Nanobody variants against DNA gyrase subunit A

The surface this nanobody covered on gammaproteobacterial DNA gyrase subunit A centred on a set of β-strands with exposed hydrophobic side chains and a short connecting turn, flanked by loops and a little helix. None of these binders was made or tested, so every structure and binding effect is a prediction.

Target sequence: MHWLKVYELPMASRTARGKPIINLLPLEKEEVINAILPVSEFNDEQFVFMVTSSGTCKKTSLTNFARPRKGGIIAIELRDGDKLVGVEITSGEHDIMLFSANGKSIRFKESDVRAVGRTAIGVRGIKLTDDEVVSLIVAEQDSPILTATEKGYGKRTALDEYRSQARGGSGVISIKTSDRNGKVVGAIQVTDEDEMMLISNKGTLVRARAVDVSIIGRNTQGVTLINIAKGEKLVSVAKIAETEEEDAEGEEQASEE

Starting nanobody: QVQLVESGGGLVQAGGSLRLSCAASGFTISILAMAWFRRAPGKEREFVAAILLSGGITYYADSVKGRFTISRDHAKNTVSLQMNSLRPEDTAVYYCAAQAASRSNVRKPNGMNYWGQGTRVTVSA

Residues are numbered sequentially along each chain. At the start, the binder's CDR3 ran alongside target residues G203 to R207, with CDR1 and CDR2 on the adjoining surface. Each design was made from, and compared with, the best so far, called the parent.

The first mutation was S104→G in CDR3, where the serine's backbone was hydrogen-bonded to that of target L205. Our model estimated that it boosted binding, and it was carried forward. The hydrogen bond survived, the pose shifted, and binder R103 gained contact with target T204. Removing the side chain may have relieved crowding between the paired strands.

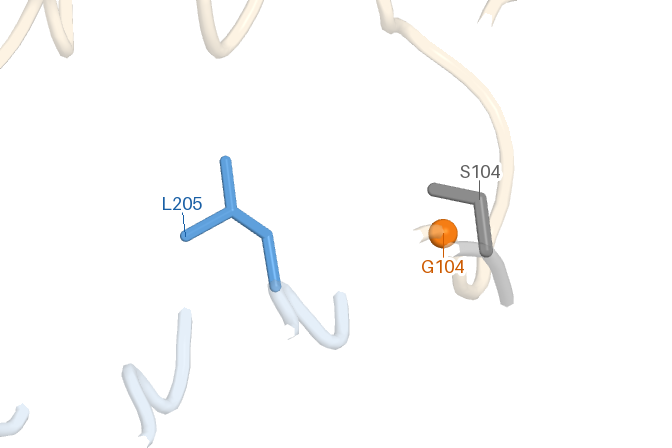
S104→G beside target L205, with the old side chain in gray, the new residue in orange and the target in blue. Throughout, dashed lines are the polar contacts of just the one model drawn; the text counts only contacts that most of the models share.

A101→W replaced a CDR3 alanine that only grazed target R207. With this mutation, the binder was predicted to bind far less tightly. It could not be placed reliably on the target, so no contacts explain the loss, though the indole may simply have been too large.

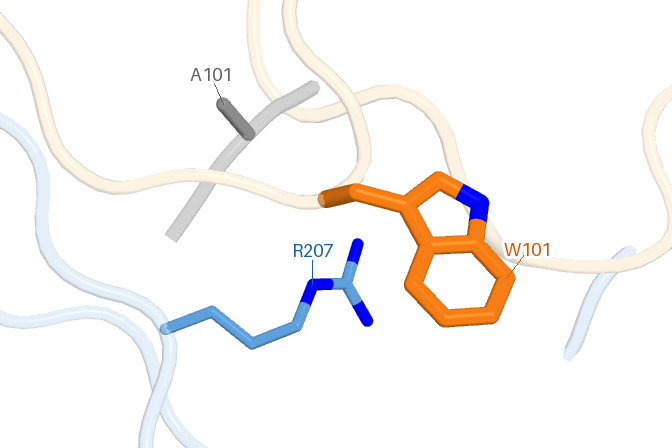
A101→W beside target R207.

In CDR1, S30→W changed a serine that hydrogen-bonded to the backbone of target A241 and, through its own backbone, to target R207. The variant looked neither better nor worse than the parent in the prediction and was not kept. Tryptophan retained the R207 bond and lay against that residue, but lost the A241 bond. As the pose shifted, binder L32 traded target I240 for L205, and binder R103 left target T204. Gains and losses probably cancelled.

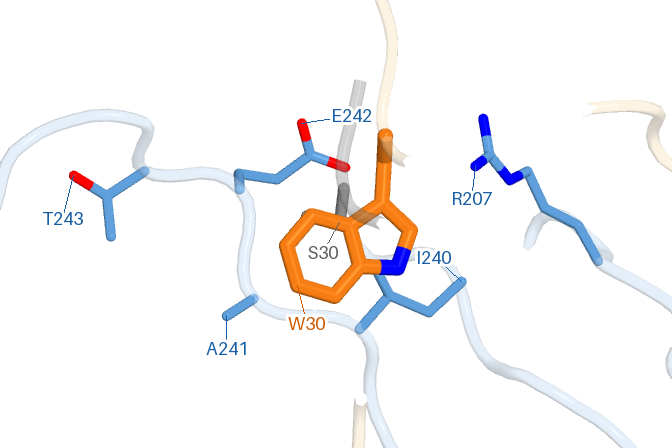
S30→W with target R207, I240, A241, E242 and T243.

G104→Q put a long polar side chain on the glycine paired with target L205. The model estimated that this greatly diminished binding. No dependable arrangement of the complex emerged, so crowding is only a guess at the cause.

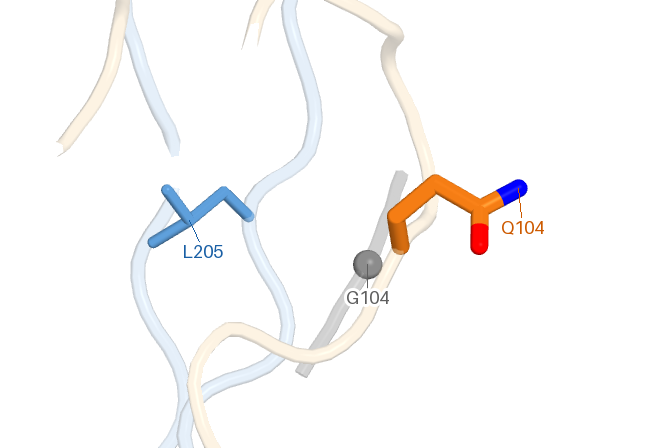
G104→Q beside target L205.

Q99→F changed a CDR3 glutamine that rested against target L205. With phenylalanine, the binder was predicted to hold the target more tightly, and this design became the parent. The ring met the same leucine, while the pose shifted and binder R103 lost target T204. A nonpolar ring is likely a better partner for leucine than an amide, which is costly to shield from water.

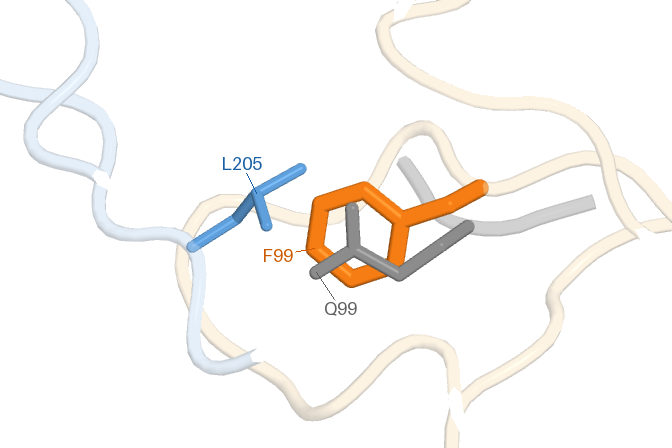
Q99→F beside target L205.

G104→F placed the same ring on the glycine, whose contact with target L205 was a backbone hydrogen bond. In the prediction, this variant looked like a far worse binder than the parent. F104 kept the bond and pressed against L205, but binder F99 lost its contact there. The two rings seem to have competed for the same space.

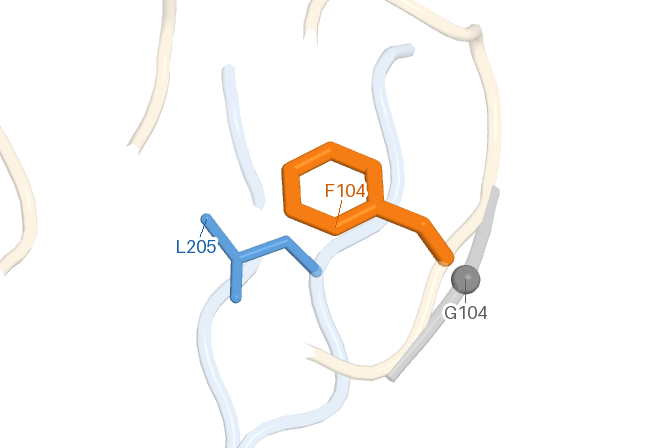
G104→F beside target L205.

G104→S restored serine at the position paired with target L205, now with F99 present. The model estimated a large drop in binding. The backbone bond remained, and the backbone of binder A100 even gained one to target R207, so the contacts do not explain the result. Perhaps even a small side chain strained the fit, particularly with F99 nearby.

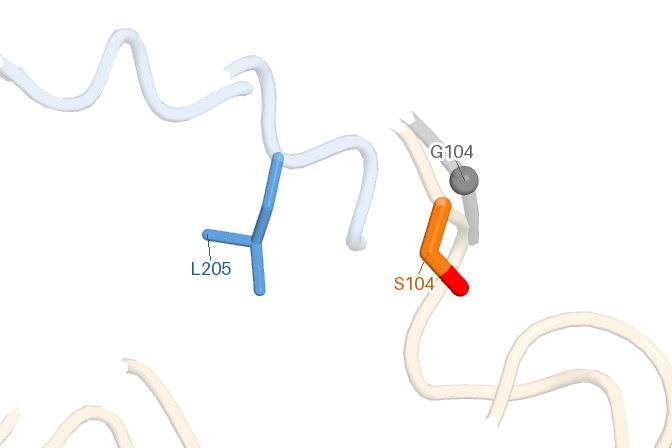
G104→S beside target L205.

In CDR2, L52→I altered a leucine lying against target I199 and L205. With isoleucine, the binder was expected to bind more tightly, and the mutation joined G104 and F99 in the parent. I52 kept those contacts and also reached target M197, while binder R107 settled against target G203. Moving the branch point probably matched this hydrophobic patch better without adding bulk.

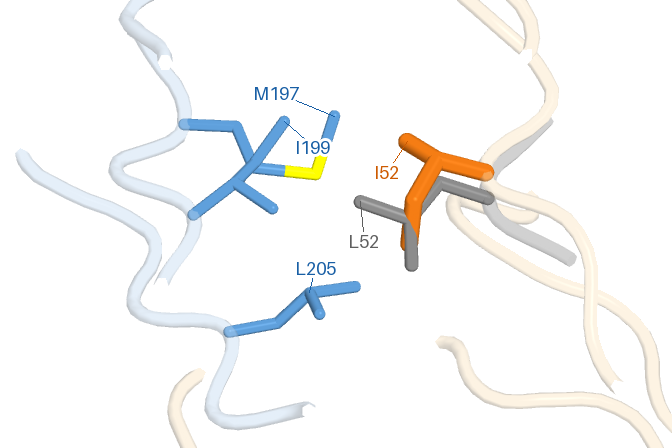
L52→I with target M197, I199 and L205.

S102→T added a methyl group to a CDR3 serine paired, backbone to backbone, with target R207. The modelled variant looked about as good as the parent, which was retained. The hydrogen bond persisted and nothing new formed, suggesting that the main chain did the work here.

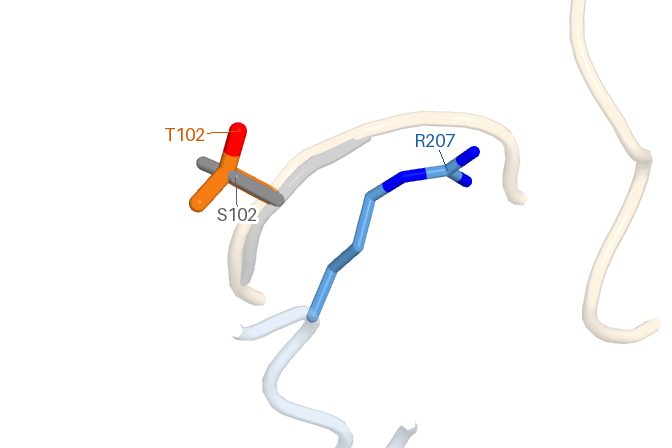
S102→T beside target R207.

G104→N introduced a short amide at the glycine bonded to the backbone of target L205. Our model estimated that binding fell sharply. That bond again held, while binder H74 gained target I21 and binder R107 lost target G203. These changes hardly account for so large a loss, but serine, glutamine, phenylalanine and asparagine had all fared worse than glycine. The site probably needed either glycine's small size or its backbone freedom.

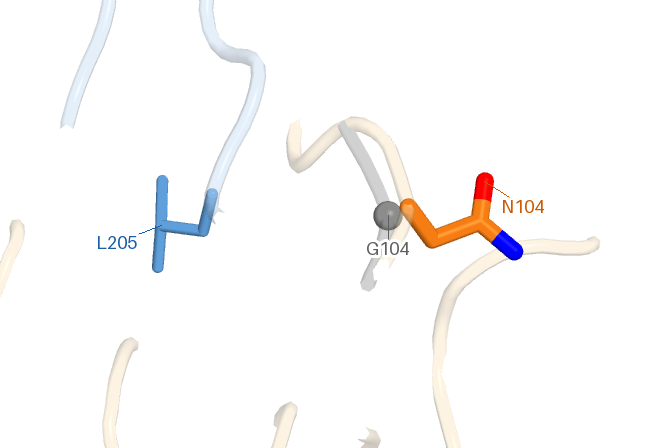
G104→N beside target L205.

S102→G removed the side chain from the serine paired with target R207. With it gone, the binder was predicted to bind about as tightly, and the parent stood. The pairing held, binder A100 gained a backbone hydrogen bond to target R207, and binder R103 reached target I226, while binder V106 lost target L205. As with threonine, the side chain seemed to matter little.

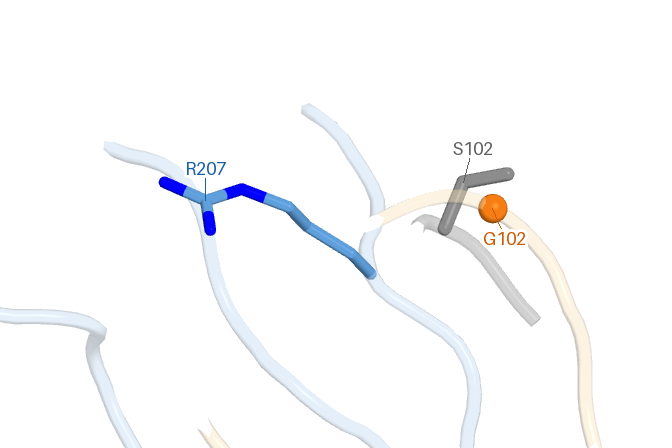
S102→G beside target R207.

Y59→S shortened a CDR2 tyrosine that hydrogen-bonded to the backbone of target S200 and covered target G203. The variant looked far worse than the parent in predicted binding. Serine made no lasting contact, the pose moved, and binder I57 came away from target I199. Both residues carry a hydroxyl, but presumably only tyrosine could deliver it to the turn while laying a ring over the glycine.

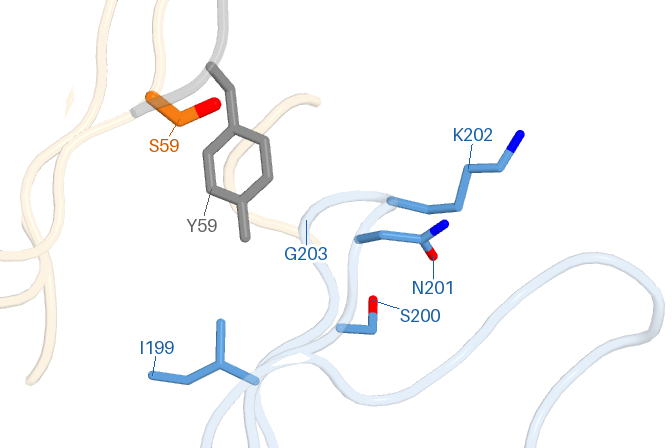
Y59→S with target I199, S200, N201, K202 and G203.

R107→Q replaced a CDR3 arginine that leaned on target G203. The model estimated essentially no change in binding, and the mutation was not kept. Glutamine instead hydrogen-bonded to the backbone of target K202, perhaps exchanging one modest contact for another.

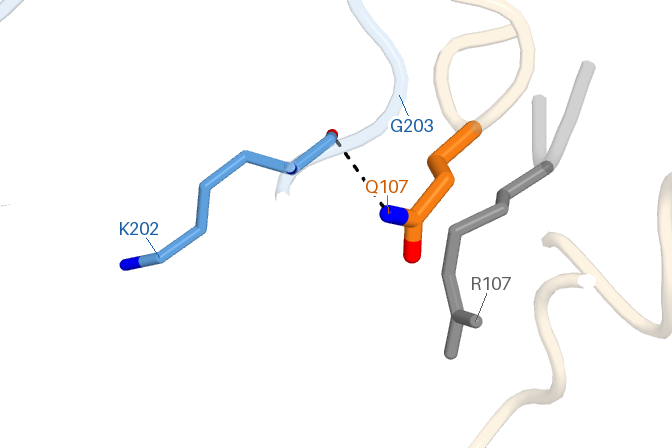
R107→Q with target K202 and G203.

A33→Y enlarged a CDR1 alanine that just brushed target L205. With tyrosine, the binder was predicted to bind much less tightly. Binder Y33 and L32 both met L205, but binder V106 lost that leucine and binder R107 lost target G203. The ring may have gained its place by pushing CDR3 aside.

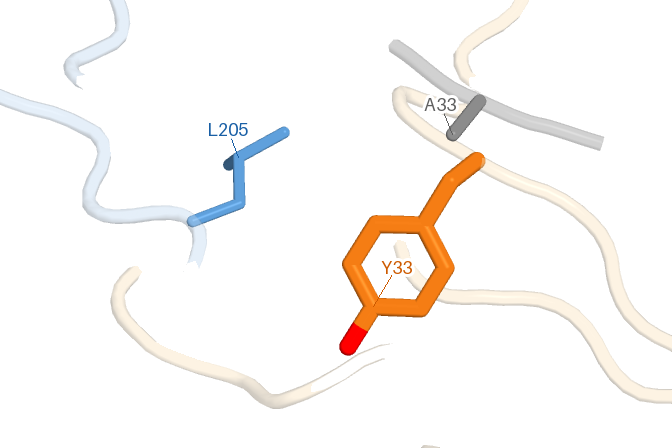
A33→Y beside target L205.

T28→K added a positive charge in CDR1, where threonine had only faint contact with target T243 and E246. The computed variant looked no better or worse than the parent and was set aside. Lysine skimmed those residues and target E251 without forming a salt bridge. This acidic stretch may be too mobile or solvated to reward an opposite charge.

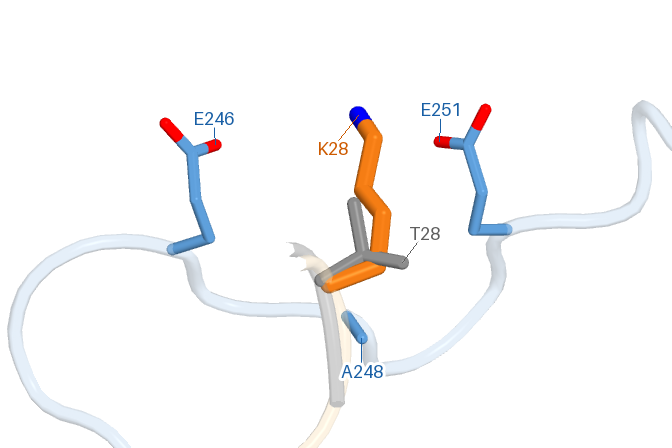
T28→K with target E246, A248 and E251.

R107→S trimmed the arginine lying against target G203. Our model estimated that binding stayed about the same, so the parent remained. Serine only grazed target K202, which suggests, along with the glutamine result, that neither length nor charge mattered much here.

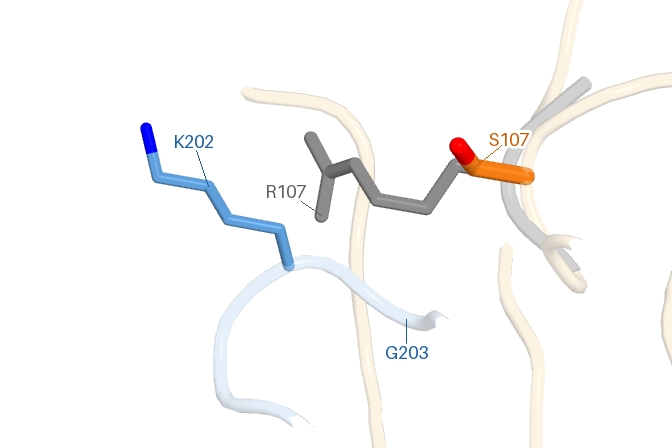
R107→S with target K202 and G203.

The best design carried L52→I, Q99→F and S104→G, and was predicted to bind far better than the start.

Final nanobody: QVQLVESGGGLVQAGGSLRLSCAASGFTISILAMAWFRRAPGKEREFVAAIILSGGITYYADSVKGRFTISRDHAKNTVSLQMNSLRPEDTAVYYCAAFAASRGNVRKPNGMNYWGQGTRVTVSA

Its confidently modelled interface also involved the framework. Binder R19, S21 and S80 hydrogen-bonded to the backbone of target G18, binder H74 lay against target A12 and L24, and binder K76 formed a salt bridge with target E245. None of these positions was mutated, so their contributions are unknown.

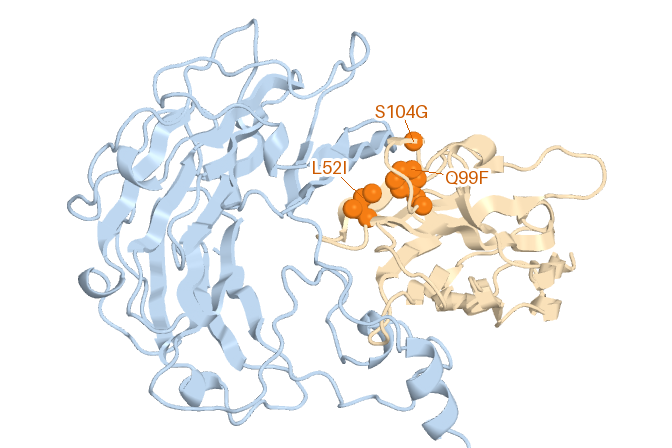
The final complex, with the target in pale blue, the binder in pale orange and the side chains that differ from the start as orange spheres.

Overall, the predictions favored a binder that paired its CDR3 backbone, at positions 102, 104 and 106, with target R207, L205 and G203, and that had glycine at 104. They favored well-fitted nonpolar side chains over target M197, I199 and L205, notably binder I52 and F99, and a tyrosine at binder position 59 to reach the target's turn. Binder positions 28, 30, 102 and 107 tolerated the substitutions tried, without predicted gain. The changes to avoid were a side chain at 104, a large aromatic in place of A33 or A101, and shortening Y59 to serine. Added contact with target L205 was disfavored when it came at the expense of CDR3's existing fit.